Designing a minibinder against a DUF2268 domain-containing protein

The target is a DUF2268 domain-containing protein from Bacillus cereus.

Target sequence: MRSAWPKYEEKMEYIIQWEPNLQIIKTYLKEVKELLNCTENMNITVVYFVGAFDENPFVAPTYDGGIALCLPIENGTSESRVMIAHELTHIVHAKTADFSNSWKCTIGSTVLQEGLATQVGKYIVPEHTDEYYIERNEGWFSSCQNVRNKILTGIYPYLHKSSPEYSMKFTFGKGTTNHYREAYFAGWEIVRTLLENGKSFSEIASIQENEIPAYLECVYKETSVSK

Starting binder: MSLRIRLSFDGDTVTVTIDGEEFVFDLDDDPNSSEARIDGFLVQIFVLRTGDGNALVLVEFEPENPDDRRRPFQILVELHDGDRVSLVVD

A model of the two together, with the target as the first chain:
Amino acid sequence: MRSAWPKYEEKMEYIIQWEPNLQIIKTYLKEVKELLNCTENMNITVVYFVGAFDENPFVAPTYDGGIALCLPIENGTSESRVMIAHELTHIVHAKTADFSNSWKCTIGSTVLQEGLATQVGKYIVPEHTDEYYIERNEGWFSSCQNVRNKILTGIYPYLHKSSPEYSMKFTFGKGTTNHYREAYFAGWEIVRTLLENGKSFSEIASIQENEIPAYLECVYKETSVSK
Amino acid sequence: MSLRIRLSFDGDTVTVTIDGEEFVFDLDDDPNSSEARIDGFLVQIFVLRTGDGNALVLVEFEPENPDDRRRPFQILVELHDGDRVSLVVD
């Protein structure tokens, strides 16, 4: 059991000596753009912040209409590479699929977005086991795998829905099998299946936001992914 | 004119206060949402517990009158147990 003070003392020397490493962000952005076939020039502001030691990278709009990639400095090192690749995939995918800033995006859109981002993370930083790219709590990925087909079948009727309640439940809360983050697991499995069947990252990324729910329905039917 | 929003999470309870009007949610109930009309907005509040045991709060503000010059907006906040957050929206 640790008080906050020893934690800050242990990290203080690291925080003082910390220096930004923009090269990894530039390298990964280039790789993600190539994978998703995005030719647009993109101006991304990189913001570093000091968090509560459990903060993740995130993406936010800037005041002037641009995009900020926000990175916690206390996490440091190679563990953040997968998360950086993940968030950069969202940034690029928003251009290739013409995503709106609306909170009314469909469950299907969330599923494909998170599936693509997790699988691109695995492709760019391939040295880890599958759960590393998607899991937030130990044992969650294995538990979802045990009921994989039920998760995929359970989310299917909701793919066209954009209700905030259901979106929050499938993304952050418990879905139809009482697992947290079922949209992430469903997305991972659907995109993995598409890639195994010969689809490219760029083909998947080109599916426009309003077409995603119908596209996923076709994937279920044609590939029998939920079986 | 400013909207004052306060959020707190204590045990199983999330409290959201918007311009003095208080909404209390028990995270063991499902679903947890509320709706109100405040300062010319239709306000919708959605709350749930995340897999890390935190509370996630979404508040959506949509002007009731289509002639209102203010735009729809929303806030999304993740609260750890014991957190208190105060926000001011102009």
């Amino acid at each position: 059991m640790r008080s906050a003070w020893p934690k800050y003392e242990e990290k203080m020397e690291y925080i003082i000596q910390w220096e930004p490493n923009l090269q990894i962000i530039k390298t990964y952005l280039k790789e993600v753009k190539e994978l998703l076939n995005c030719t647009e020039n993109m101006n991304i502001t990189v913001v570093y912040f000091v968090g509560a030691f459990d903060e993740n990278p995130f993406v936010a709009p800037t005041y002037d209409g641009g995009i900020a990639l926000c990175l916690p400095i206390e996490n440091g090192t190679s563990e953040s590479r997968v998360m950086i690749a993940h968030e950069l995939t969202h940034i690029v995918h928003a251009k290739t699929a013409d995503f709106s800033n609306s909170w009314k995006c469909t469950i299907g859109s969330t599923v494909l977005q998170e599936g693509l981002a997790t699988q691109v993370g695995k492709y760019i930083v391939p040295e880890h086991t599958d759960e590393y790219y998607i899991e937030r709590n130990e044992g969650w990925f294995s538990s979802c795998q045990n009921v994989r087909n039920k998760i995929l079948t359970g989310i299917y009727p909701y793919l066209h829905k954009s209700s905030p309640e259901y979106s929050m439940k499938f993304t952050f809360g418990k879905g139809t099998t009482n697992h947290y983050r079922e949209a992430y697991f469903a997305g991972w499995e659907i995109v993995r299946t598409l890639l195994e069947n010969g689809k490219s990252f760029s083909e998947i990324a080109s599916i426009q936001e309003n077409e995603i729910p119908a596209y996923l329905e076709c994937v279920y039917k044609e590939t029998s992914v939920s079986k | 004119m400013s909207l004052r929003i306060r959020l707190s999470f204590d045990g199983d309870t999330v409290t959201v206060t918007i311009d003095g009007e208080e909404f209390v949610f028990d995270l063991d109930d499902d679903p947890n949402s509320s709706e109100a009309r405040i300062d010319g907005f239709l306000v919708q509040i959605f709350v749930l517990r995340t897999g890390d045991g935190n509370a996630l709060v979404l508040v959506e503000f949509e002007p009731e009158n289509p002639d209102d010059r203010r735009r729809p907006f929303q806030i999304l906040v993740e609260l750890h147990d014991g957190d208190r957050v105060s926000l001011v929206v102009d």

All structures and outcomes described here are computed predictions, not measurements.

The first variant, with R49->D, T50->R, Q74->E and H80->D, is predicted to bind far worse than the starting design, our initial reference. Binder R49 and T50, on strand 5, originally graze target F172 and Y180, while Q74 on strand 7 rests against target W103. The variant cannot be placed reliably, so its contacts are unknown. One possible liability is the acid at loop position 80, near target D54.

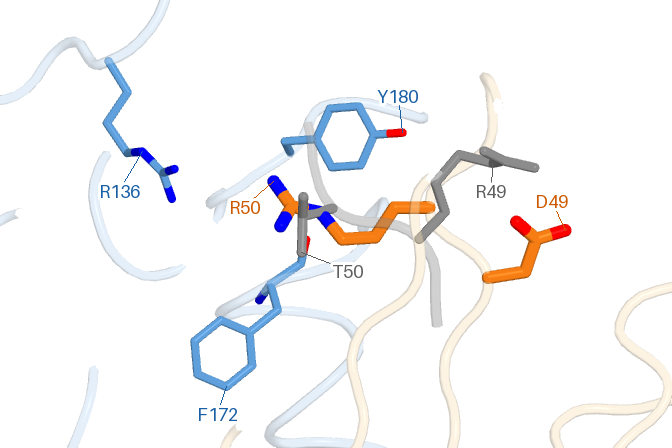
T50->R and R49->D beside target R136, F172 and Y180, with old side chains gray, new ones orange and target residues blue. Each close-up shows one of several predicted models, with close polar atoms joined by dashes; the text counts only contacts that most of the models share.

For L48->M, L58->M and Q74->E, the predicted annotation is strongly affinity-reducing. Binder L48 on strand 5 covers target M168, F172 and G173, and L58 on strand 6 meets P164 and M168. Methionine keeps this surface nonpolar but is more flexible. With no dependable model of the complex, its effect cannot be separated from that of the acid at 74.

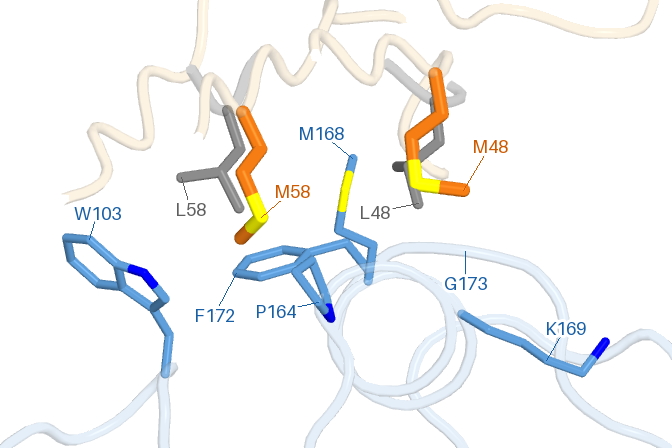
L48->M and L58->M with target P164, M168, F172 and G173.

Together, F46->H, L58->A and L76->F likely disfavor complex formation. Binder F46 on strand 5 lies against target E165 and M168, whereas L76 on strand 7 has no steady partner. The new binding geometry is uncertain, but histidine at 46 and alanine at 58 would both offer M168 less hydrophobic surface.

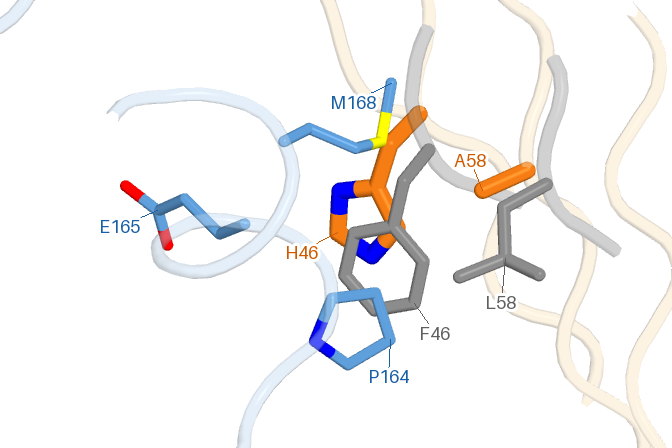
F46->H and L58->A with target P164, E165 and M168.

Against the target, the T50->D, D52->F, L58->V variant is predicted to perform far worse than the reference. Binder loop residue D52 hydrogen-bonds to target N137, which a phenylalanine side chain cannot do, and valine shortens the reach toward P164 and M168. These explanations are tentative, since no trustworthy arrangement emerges.

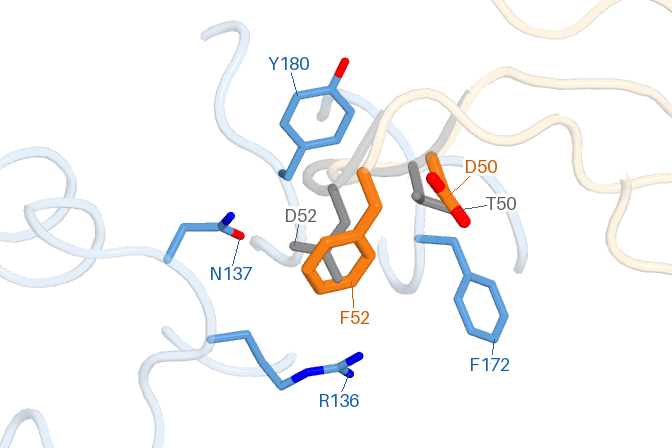
D52->F and T50->D with target R136, N137, F172 and Y180.

With L48->F, F61->I and L76->V installed, the design is expected to be a much inferior binder. Of these binder positions, only 48 steadily touches the target in the reference. A rigid ring may fit poorly against target M168 and F172, or the changes on strands 6 and 7 may disturb the sheet. The modelled complex is too uncertain to decide.

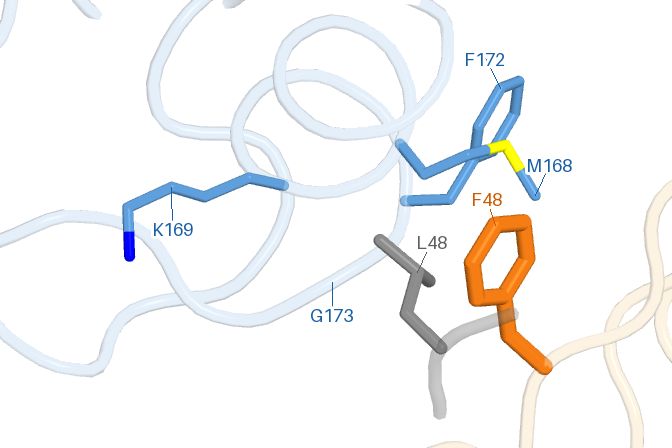
L48->F with target M168, K169, F172 and G173.

The combination G51->E, L58->H and H80->R is worth a look because it improves predicted binding. Where the binder's loop glycine only brushed the target, E51 hydrogen-bonds to N137, leans on Y180 and forms a salt bridge with R181. Binder H58 retains target P164 and M168 and adds W103. Binder R80 replaces a glancing contact with salt bridges to target D54 and E55, as suits a long, positive side chain. Each substitution plausibly helps, and all are carried into the new reference.

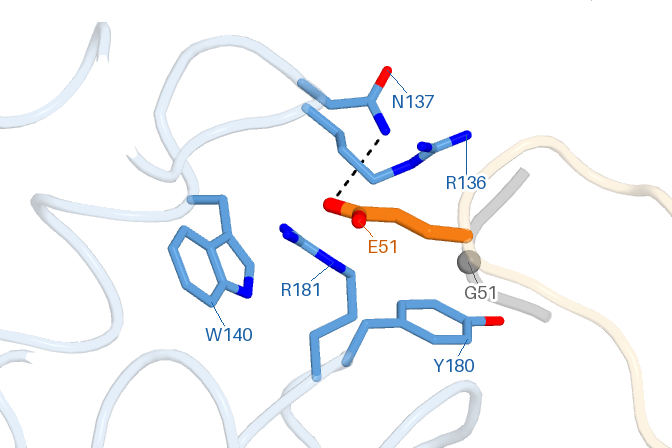
G51->E with target N137, Y180 and R181.

For L48->I, E62->K and Q74->F, the predicted annotation is affinity-reducing. Binder I48 still meets target M168 and F172 but loses G173, perhaps because its branching differs from leucine's. Binder F74 touches target W103 as glutamine did, while E60 loses contact with that ring. Position 62, on strand 6, has no steady partner with either charge.

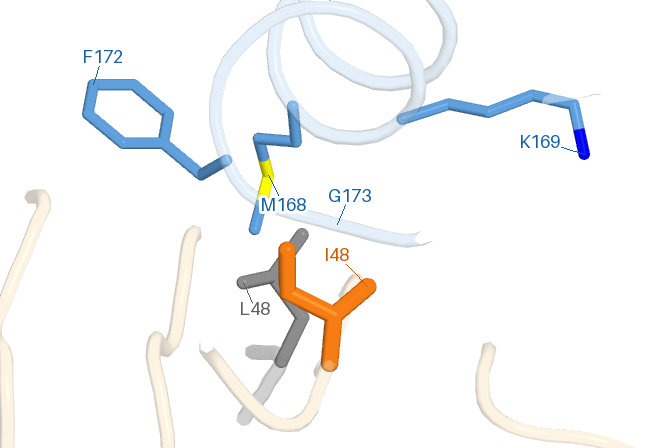
L48->I with target M168, F172 and G173.

Together, L48->Q, E51->Q, D52->N and Q74->E likely disfavor complex formation strongly. In the reference, binder E51 and D52 pair with target R181 and R136. Amides remove those charges, and Q48 brings a polar group to a hydrophobic patch. The variant cannot be positioned with confidence, like both earlier ones containing Q74->E, although that substitution never appears alone.

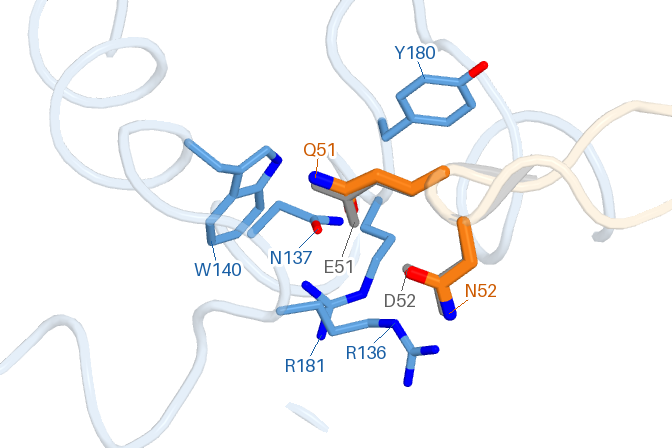
E51->Q and D52->N, laid onto the earlier design's pose, with target R136, N137, Y180 and R181.

Against the target, the T50->N, L56->I, Q74->K variant is predicted to perform far better than the reference. Binder N50 remains peripheral, and I56 on strand 6 keeps leucine's contacts with target M168 and F172. Binder K74 both lies against target W103 and hydrogen-bonds to its backbone, a dual role suited to a hydrocarbon chain tipped with an amine. Elsewhere, binder E62 and P72 join in at W103, and L76 reaches F172. The gain may reflect this broader fit, and the variant becomes the reference.

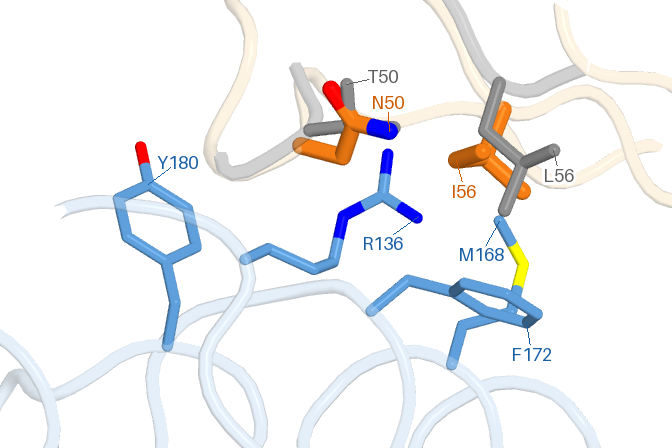
L56->I and T50->N with target R136, M168, F172 and Y180.

With S2->P, F9->L, P31->V and D83->E installed, the design is expected to be a superior binder. Binder positions 2 and 9 stay clear of the target. In a loop, V31 gains a contact with target E165 that proline lacked, and nearby binder D29 now forms a salt bridge with target K174. Releasing proline's backbone constraint may let this loop settle closer. There are apparent costs: binder E83 on strand 8 approaches the like charge of target E55, and E51 loses its bridge to R181. All four substitutions enter the reference.

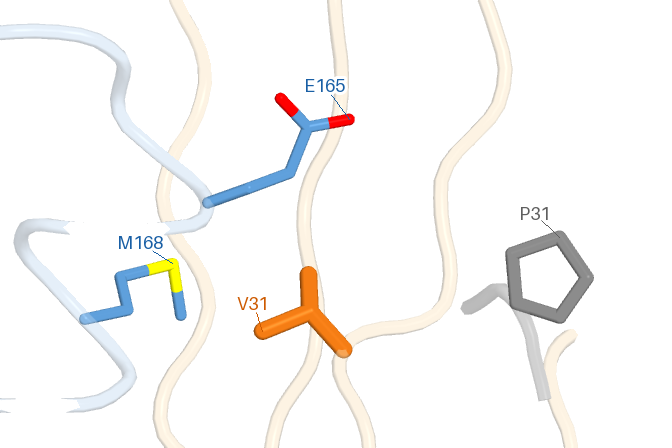
P31->V with target E165 and M168, the old binder laid onto the new pose.

The set D29->L, L48->N and N50->D merits attention because it severely impairs predicted binding. Binder L29 cannot pair with target K174 and loses touch with it. The smaller, polar N48 keeps only target M168, giving up F172 and G173, while D50 remains marginal. Binder V31 also leaves E165 and F46 leaves M168, suggesting a general loosening along this target helix.

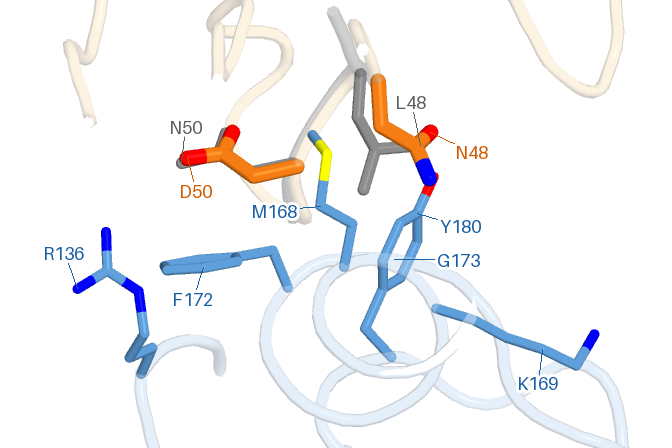
L48->N and N50->D with target R136, M168, F172 and G173.

For N50->H, D52->Y and E78->D, the predicted annotation is affinity-reducing. Binder H50 makes firmer contact with target F172, but Y52 merely rests against N137, without aspartate's hydrogen bond there or its salt bridge to R136. Shortening binder residue 78, on strand 7, removes another slight contact with R136. The lost polar interactions probably outweigh the added packing.

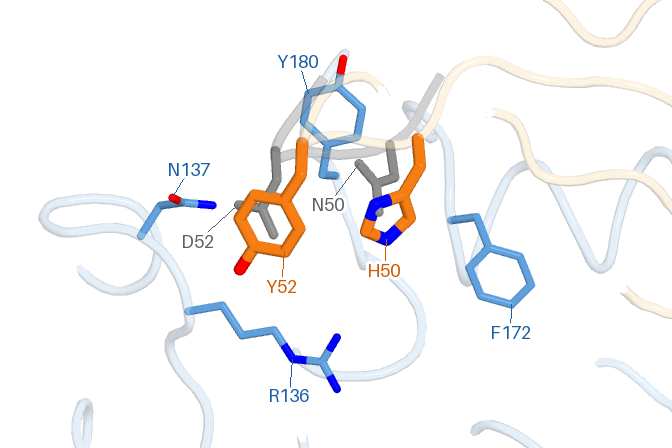
D52->Y and N50->H with target R136, N137 and F172.

Together, E60->K, F73->W and L76->A likely disfavor complex formation. On binder strand 6, K60 still touches target W103 and P164, but the charge reversal removes glutamate's salt bridge with K104. Binder W73 only skims W103, as phenylalanine did, and A76 appears too short to reach F172. Binder H58 also loses target P164, and K74 loses its packing against W103.

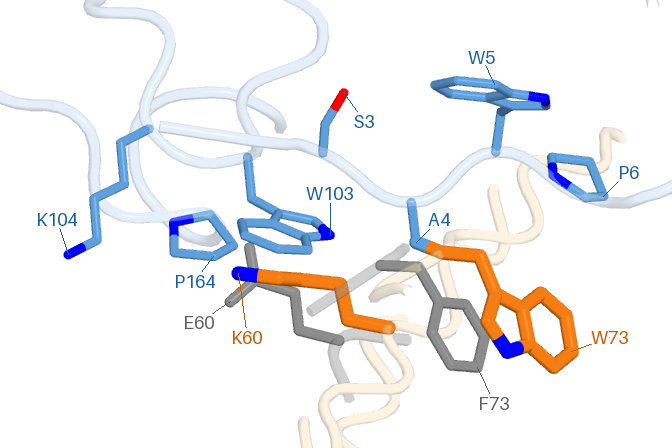
E60->K and F73->W with target W103, K104 and P164.

Against the target, the N50->T, I56->L, E60->D, R80->P variant is predicted to perform far worse than the reference. The reversions at binder positions 50 and 56 change few local contacts. The shorter D60 keeps the bridge to target K104 but no longer lies against W103 and P164, while P80 abandons target D54 and E55. Binder P72 and K74 also stop packing against W103. Reach, as well as charge, seems to matter at 60.

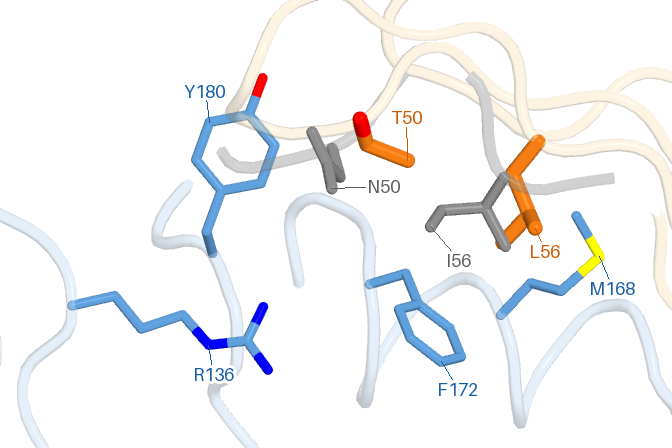
I56->L and N50->T with target R136, M168, F172 and Y180.

With E51->Q, N54->S, E62->D and K74->Q installed, the design is expected to be a much inferior binder. Binder Q51 still touches target N137 and Y180, but both it and D52 lose their hydrogen bonds to N137. Binder D62 retreats from target W103, and Q74 stays against it without lysine's backbone hydrogen bond. Binder position 54 has no steady contact either way. These conservative exchanges probably cost precise polar interactions.

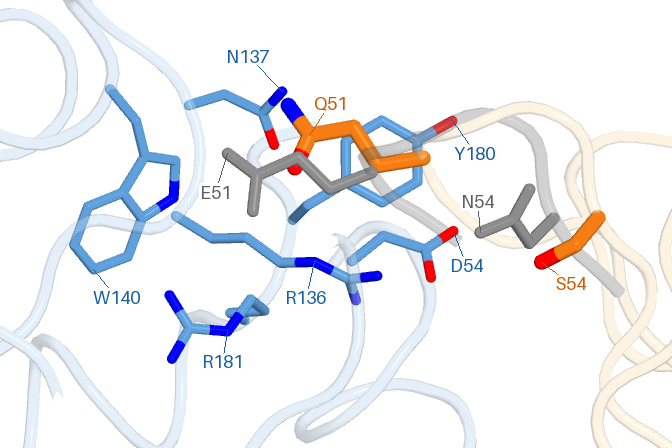
Binder E51->Q and N54->S with target D54, R136, N137 and Y180.

The best design overall is the reference established with S2->P, F9->L, P31->V and D83->E. It also carries T50->N, G51->E, L56->I, L58->H, Q74->K and H80->R. Its interface is modelled with confidence, and it is predicted to bind far better than the starting design.

Final binder: MPLRIRLSLDGDTVTVTIDGEEFVFDLDDDVNSSEARIDGFLVQIFVLRNEDGNAIVHVEFEPENPDDRRRPFKILVELRDGERVSLVVD

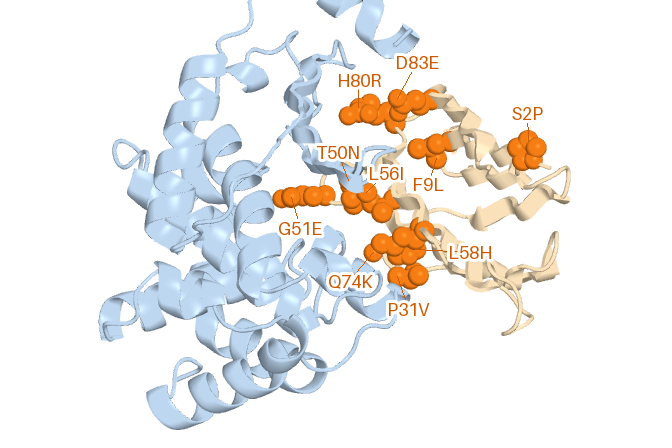
The final complex, with the target pale blue, the binder pale orange and side chains that differ from the start as orange spheres.

The predictions favor a hydrophobic center against target M168 and F172, supplied by binder F46, L48, I56 and L76, with H58 beside P164 and V31 against E165. At target W103 they favor long side chains: binder E60, E62 and K74, the last also bonding to the backbone. Around this center they favor complementary polar groups: binder D29 for target K174, E51 and D52 for N137, D52 also for R136, E60 for K104, and R80 for D54 and E55.

Because substitutions always come in groups, these individual preferences are inferences. The predictions argue against replacing binder L48, placing an acid at 74, shortening 60 or 62, removing R80, or stripping the charge from 29, 51, 52 or 60.